Biochemist: The nanobody covers a patch of strands and loops on Caenorhabditis elegans vitellogenin-6, where charged side chains mix with hydrophobic ones.

The target sequence is: ANCVVKSTKINTFDQVAYRNQFTPCYSVLAKDCGSEKSEPRFVVLMKKINEKKEWKNVKVVYGENEIEMYKTEEGLICRVNGEEIEYQPESEIEKKQYNIIWLNKNTLKFDSDDVTVQFDGVNARIHLSALYRNQQCGLCGHYDNEKETEFYDAENQENTIPKFAKSYLYKDSKCN

The starting binder is: AVQLQASGGGFVQPGGSLRLSCAASGFTFDDYAMGWFRQAPGKEREFVSAIQSKGGWKFYAKSVKGRFTISRDNSKNTVYLQMNSLRAEDTATYYCAASHRYPMREYAIYHYWGQGTQVTVSS

The two are predicted to dock like this:
């Protein structure tokens, strides 16, 4: 299943499209919501970082690792646990729970058995593991409940979407 | 009203140890990730460590990994930071903070902050 996230549109894992505006606060795109009693296997977040250019910052929390990807004037930057990593066209460094792959200077891919995130600084594509999980939640939809999926009636979803989207917004000092 | 009360700071010689505590009230502690940040005079607040709400996942700044251990006791609404092998550069005011759901290194996502406790490492 794939979720395609563009600056003003999201096409969910269930292939339902709706409009969304990113802010300087992180929003949860996709998250392991399988058990409230255990830690999530992954969380994928996105925020806007430039008003004039639709540049975004994507953060992937995967286990005890925090991967941050964002666009700058010099190109796409990747930080792993706060440390910037170098562009490497051949990115098979070693086998881990996840890999970070430069598809080119302007496109990064976070790859794991659970979730794959491809990001070019503006848009993201999120792929979840082959077995469809009813335990996923976020702006990429699915796993909220049956009514949320049906609320993507054609072109009018505003009555449901503002509350839905607000529930996945991470407030911080700039967004309270 | 949410309160985060940090304690356990003090003066210690290099190589020594301190244990910080942060007692929380006014929210459902089990639903919040907890973090420790520090700020030395003239410097920006920096990430030290964080722990997920259920205590499973722990995060550390590179400069403290292997020396500091974060833990939490949800029955006492308290998060701890065990600081071993202290160095002069660890001198700072240490702040505990809370965020709903995920520990992250970015201080801006933490909504509740304590007033801090001073740690001074010097001969």
């Amino acid at each position: 299943a794939n979720c395609v996230v563009k600056s003003t549109k999201i096409n969910t894992f269930d292939q339902v499209a709706y409009r969304n505006q990113f802010t300087p606060c992180y929003s949860v795109l996709a998250k392991d919501c399988g058990s409230e009693k255990s830690e999530p296997r992954f969380v994928v977040l996105m925020k806007k970082i430039n008003e004039k250019k639709e540049w975004k910052n994507v953060k992937v929390v995967y286990g005890e690792n925090e991967i941050e990807m964002y666009k700058t004037e010099e190109g796409l930057i990747c930080r792993v646990n706060g440390e910037e990593i170098e562009y490497q066209p051949e990115s098979e460094i070693e086998k881990k729970q996840y890999n970070i792959i430069w598809l080119n200077k302007n496109t990064l891919k976070f790859d794991s058995d659970d979730v794959t995130v491809q990001f070019d600084g503006v848009n993201a594509r999120i792929h979840l593991s082959a077995l469809y999980r009813n335990q996923q939640c976020g702006l990429c939809g699915h796993y909220d409940n049956e009514k949320e999926t049906e609320f993507y009636d054609a072109e009018n979803q505003e009555n449901t979407i503002p509350k839905f989207a607000k529930s996945y917004l991470y407030k911080d000092s700039k967004c309270n | 009203a949410v309160q985060l009360q940090a304690s356990g700071g003090g003066f210690v010689q290099p190589g020594g140890s301190l244990r910080l505590s942060c007692a929380a009230s006014g929210f459902t502690f089990d639903d919040y990730a907890m973090g420790w940040f520090r700020q030395a005079p003239g410097k920006e607040r920096e990430f030290v460590s964080a722990i997920q709400s259920k205590g499973g996942w722990k995060f550390y700044a590179k400069s403290v990994k292997g020396r500091f251990t974060i833990s939490r006791d949800n029955s006492k609404n308290t998060v701890y930071l065990q600081m071993n092998s202290l160095r002069a550069e660890d001198t700072a005011t240490y702040y505990c903070a809370a965020s709903h759901r995920y520990p992250m290194r970015e201080y801006a996502i933490y909504h509740y902050w304590g007033q801090g406790t001073q740690v001074t490492v010097s001969s």

How should I read the comparisons?

Structural biologist: Structures and binding effects alike are inferred by computation, not measured. Each mutant is compared with the template, the best design so far. Numbering is sequential along each chain, not an antibody scheme.

Biochemist: What do the binder changes Gln52Lys, Arg105His and Glu106Tyr do?

Structural biologist: The modelled interface deteriorates sharply. In the template's CDR3, Arg105 forms a salt bridge with target Glu66, and Glu106 another with target Lys59. Losing both probably hurts, but the mutant cannot be placed reliably, so its contacts are unknown.

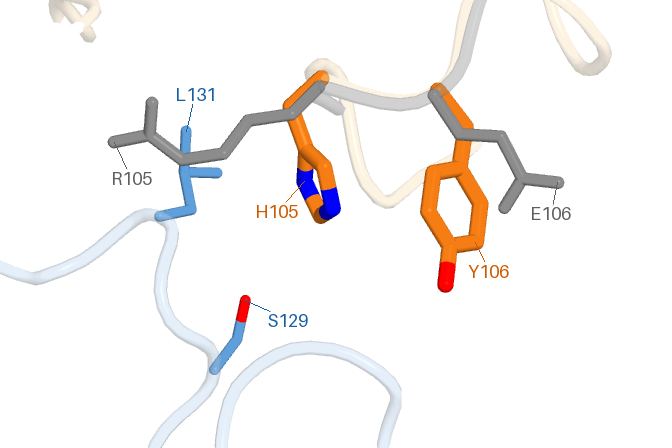
Arg105His and Glu106Tyr near target Ser129 and Leu131, with the template superimposed, old side chains gray, new ones orange and target residues blue. Each close-up shows one of several predicted models, with close polar atoms joined by dashes; the description keeps to bonds found in a majority of the models.

Biochemist: And Arg105Thr, Ala108Lys and Ile109Tyr?

Structural biologist: They are expected to reduce affinity greatly. Threonine cannot replace arginine's salt bridge, and lysine may crowd the spot where alanine rests against target Asp172. The mutant's position is uncertain.

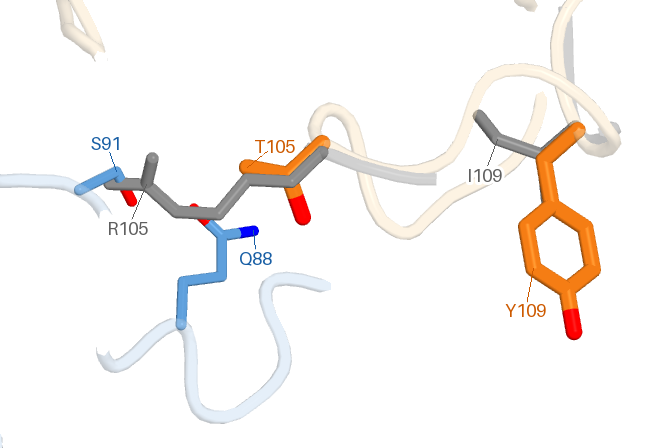
Arg105Thr and Ile109Tyr, overlaid near target Gln88 and Ser91.

Biochemist: What about Gln52Arg, Tyr102Trp and His111Gln?

Structural biologist: The modelled interface improves greatly, and this becomes the template. Like tyrosine, Trp102 lies against target Lys31, Pro40 and Val43. It loses a hydrogen bond to Lys31 but reaches target Val61 and bonds through its backbone to target Tyr170. The larger ring plausibly fills this hydrophobic patch better, though no change is isolated. Arg52 still leans on target Glu39, while Gln111 makes no lasting contact.

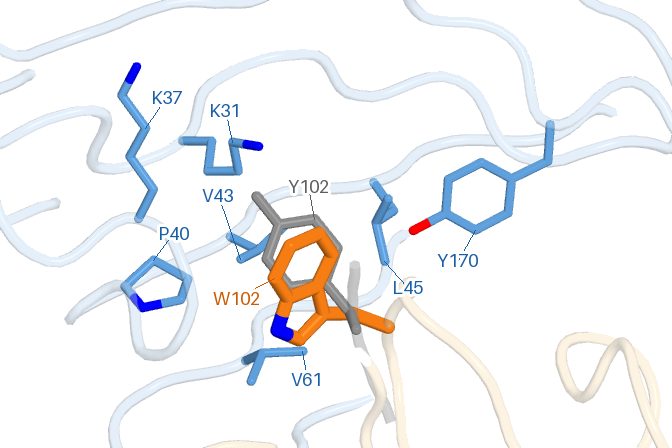
Tyr102Trp among target Lys31, Pro40, Val43, Val61 and Tyr170.

Biochemist: How do Lys58Gln, Trp102Tyr and Gln111His fare?

Structural biologist: Predicted affinity falls steeply, with no dependable binding geometry. Giving up tryptophan's broad packing may contribute. Lys58 bonds to target Glu64 through its backbone, so its side chain's role is unclear.

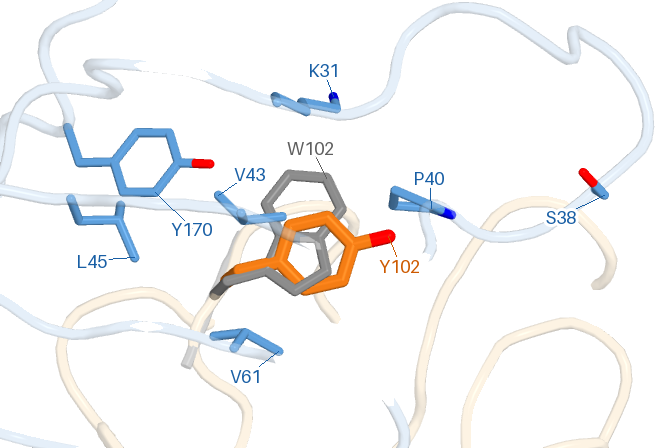
Trp102Tyr beside target Lys31, Val43 and Val61.

Biochemist: Suppose Trp102Tyr and Gln111His come with Glu106Met.

Structural biologist: The modelled interface deteriorates severely, leaving the placement in doubt. The template's Glu106 hydrogen-bonds to target Tyr26 and pairs with target Lys59. Methionine lacks the carboxylate for that, which may compound the effect of the smaller ring.

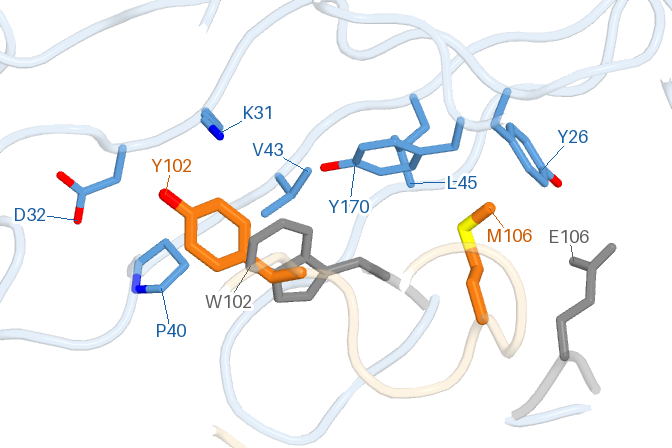
Trp102Tyr and Glu106Met with target Tyr26, Lys31 and Val43.

Biochemist: And Lys58Glu with Gln111His?

Structural biologist: This pair is expected to reduce affinity heavily, and no clear pose emerges. A negative charge near target Glu64 could be repelled. Position 111 may also matter, although its contacts offer no explanation.

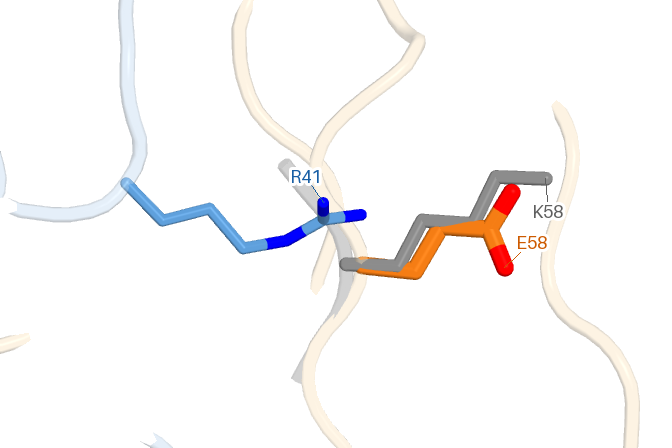
Lys58Glu, overlaid near target Arg41.

Biochemist: What does Trp57Lys do alone?

Structural biologist: The modelled interface deteriorates drastically. In CDR2, Trp57 covers target Glu39, Gly63 and Glu64, whereas the lysine mutant has no trustworthy placement. Even between acidic residues, a flat ring apparently offers more than a flexible positive charge.

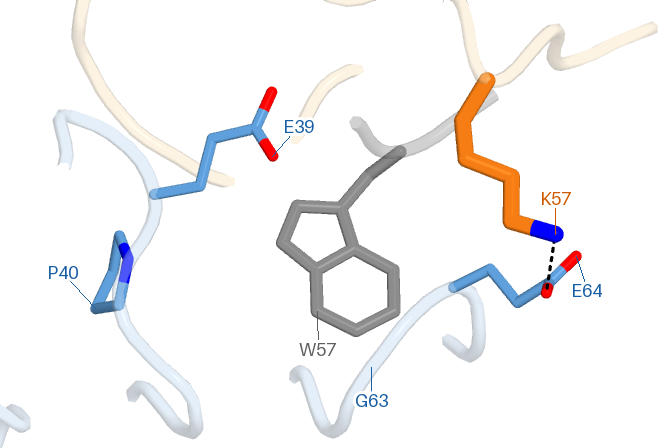
Trp57Lys beside target Glu39, Pro40, Gly63 and Glu64.

Biochemist: What of Trp102Tyr, Glu106Gln and Gln111His?

Structural biologist: A large reduction in affinity is expected, with the pose unresolved. Glutamine keeps glutamate's shape but cannot form the salt bridge to target Lys59. That suggests charge matters, though the accompanying changes could account for the loss.

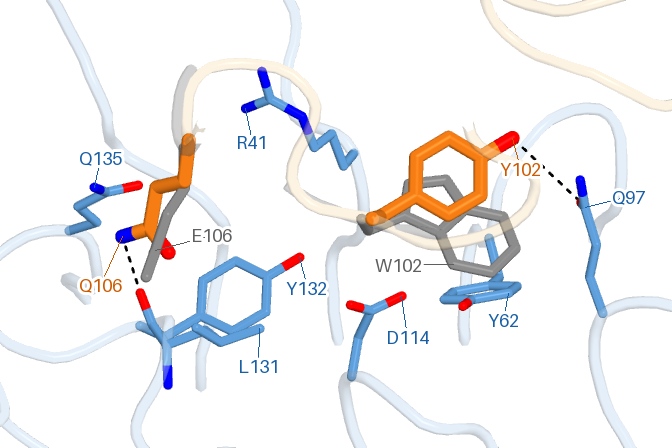
Trp102Tyr and Glu106Gln, overlaid near target Arg41, Tyr62 and Tyr132.

Biochemist: And Arg101Phe by itself?

Structural biologist: It is expected to enhance affinity, and it joins the template. Arginine touches target Tyr170, bonds to the backbone of Lys171 and pairs with Asp172. Phenylalanine instead nestles against target Tyr26, Val28, Leu45 and Tyr170, so burying hydrophobic surface seems to outweigh those polar links. Nearby, binder Ala108 gains contacts with target residues 172 to 174, while Trp102 loses its backbone bond.

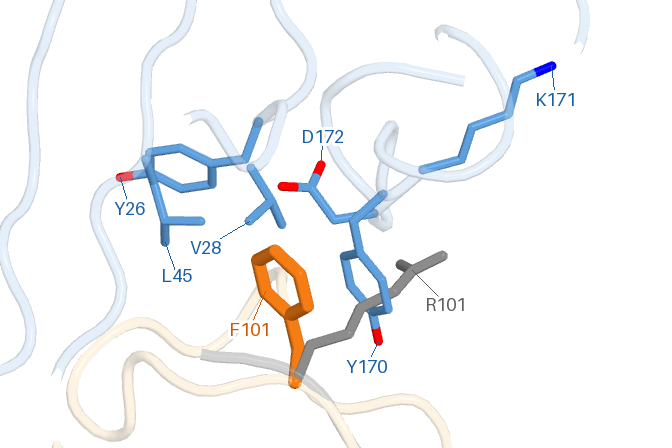
Arg101Phe among target Tyr26, Val28, Leu45, Tyr170 and Asp172.

Biochemist: What happens with Arg52His, Lys58Asn, Met104Lys and Glu106Asn?

Structural biologist: The modelled interface deteriorates badly, and the new contacts cannot be trusted. At 106, short, neutral asparagine cannot keep the salt bridge to target Lys59, and histidine at 52 may suit target Glu39 less well. The blame cannot be divided among the four changes.

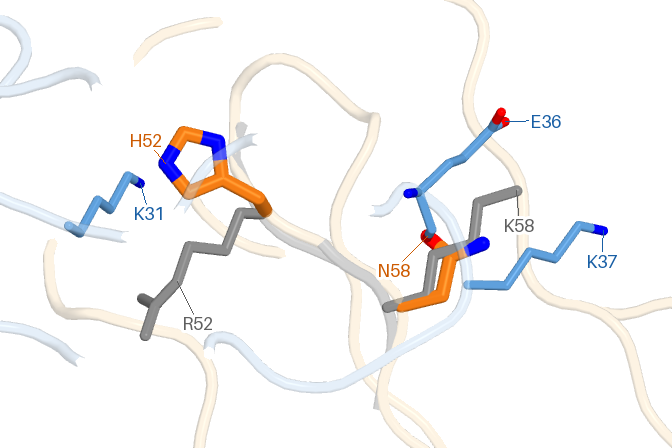
Lys58Asn and Arg52His, overlaid near target Lys31, Glu36 and Lys37.

Biochemist: How about Lys54Gln, Trp57Tyr, Phe59Tyr and Ala108Ser?

Structural biologist: The modelled interface improves slightly, so all four carry forward. Tyr57 still covers target Glu39, Gly63 and Glu64, though no longer Pro40. Tyr59, with its added hydroxyl, hydrogen-bonds to the backbone of target Gly63. Binder Arg52 gains a salt bridge to Glu39, and binder Ser53 switches its hydrogen bonding there from target Ser38. Gln54 and Ser108 only graze the target, and their lost packing may offset these gains.

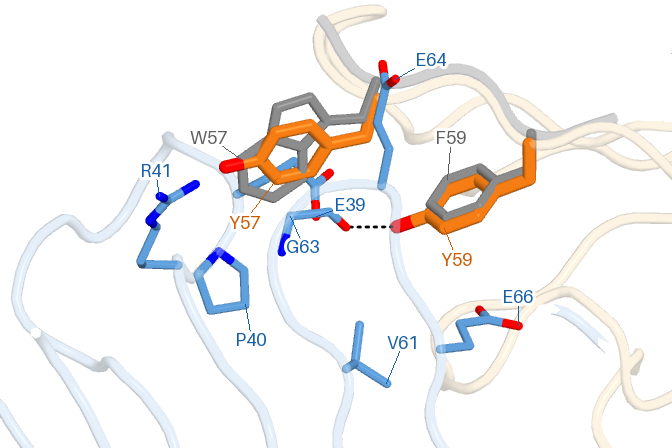
Trp57Tyr and Phe59Tyr with target Glu39, Gly63, Glu64 and Glu66.

Biochemist: And Pro103His with Glu106Leu?

Structural biologist: Together they are expected to reduce affinity sharply, without a settled pose. Pro103 sits against target Lys59 and Glu66 and may stiffen the loop. Glu106 now bridges target Lys47 and Lys59, charges that leucine cannot balance.

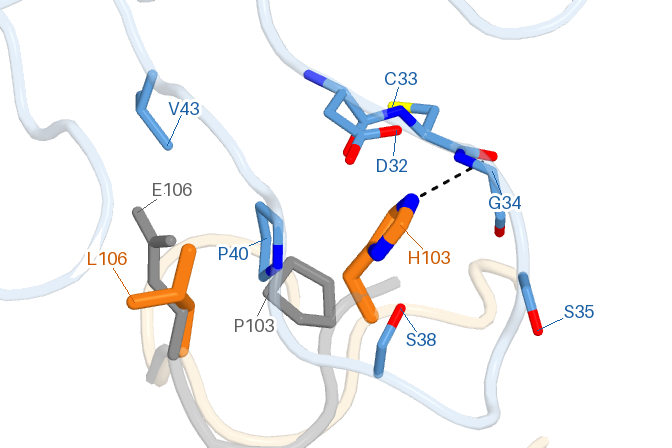
Pro103His and Glu106Leu, overlaid near target Asp32, Ser38 and Pro40.

Biochemist: What follows from Ser53His, Met104Tyr and Arg105Gln?

Structural biologist: The modelled interface deteriorates greatly, and the binder's orientation is doubtful. Arg105 engages target Glu66 and Asn81, and glutamine lacks its charge and reach. Histidine may also be too bulky where serine bonds to target Glu39.

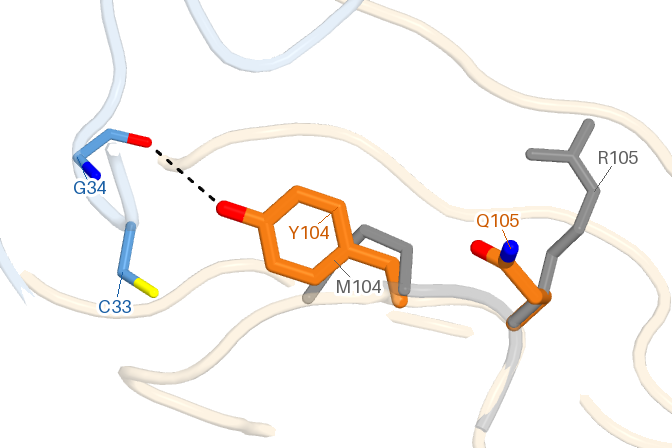
Arg105Gln and Met104Tyr, overlaid near target Cys33 and Gly34.

Biochemist: What about Tyr57Asn, Pro103Gln, Met104Arg and Glu106Ala?

Structural biologist: These are expected to reduce affinity severely, with no reliable geometry. The mutant removes an aromatic ring, a rigid proline and the partner of two target lysines, and any of those losses could be responsible.

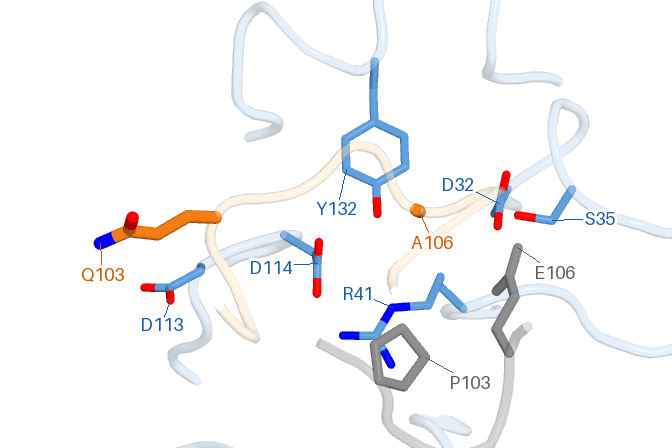
Glu106Ala and Pro103Gln, overlaid near target Asp32, Arg41 and Asp114.

Biochemist: Which design comes out best?

Structural biologist: The one carrying Gln52Arg, Lys54Gln, Trp57Tyr, Phe59Tyr, Arg101Phe, Tyr102Trp, Ala108Ser and His111Gln. Its interface is confidently modelled and far better than the starting one.

Its sequence is: AVQLQASGGGFVQPGGSLRLSCAASGFTFDDYAMGWFRQAPGKEREFVSAIRSQGGYKYYAKSVKGRFTISRDNSKNTVYLQMNSLRAEDTATYYCAASHFWPMREYSIYQYWGQGTQVTVSS

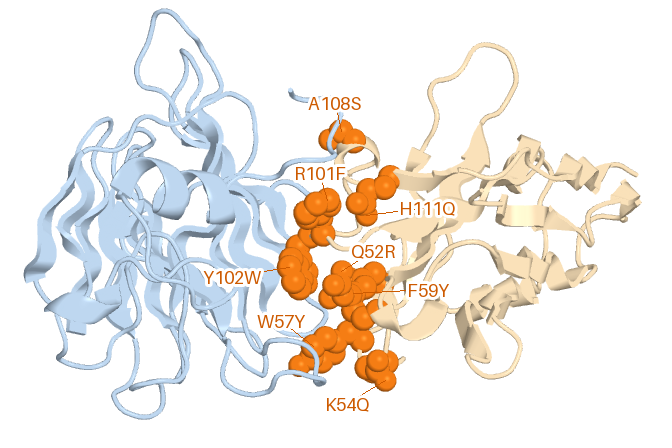
The final complex, with the target pale blue, the binder pale orange and side chains that differ from the start as orange spheres.

Biochemist: So what does this target want from a binder?

Structural biologist: In CDR3, the predictions favor phenylalanine at 101 against target Tyr170 and, less cleanly isolated, tryptophan at 102 over target Pro40, Val43 and Val61. Beside them, they favor Pro103 and complementary charges: Arg105 for target Glu66, and Glu106 for target Lys47 and Lys59.

In CDR2, they favor aromatic rings at 57 and 59 along target Gly63 and Glu64, with Arg52 and a small, polar Ser53 facing target Glu39. Framework Lys62 pairs with target Glu83 but is never varied.

The predictions argue directly against lysine at 57. They also discourage neutralizing 105 or 106, or replacing Lys58, Met104 or Gln111, though that evidence comes only from combined changes.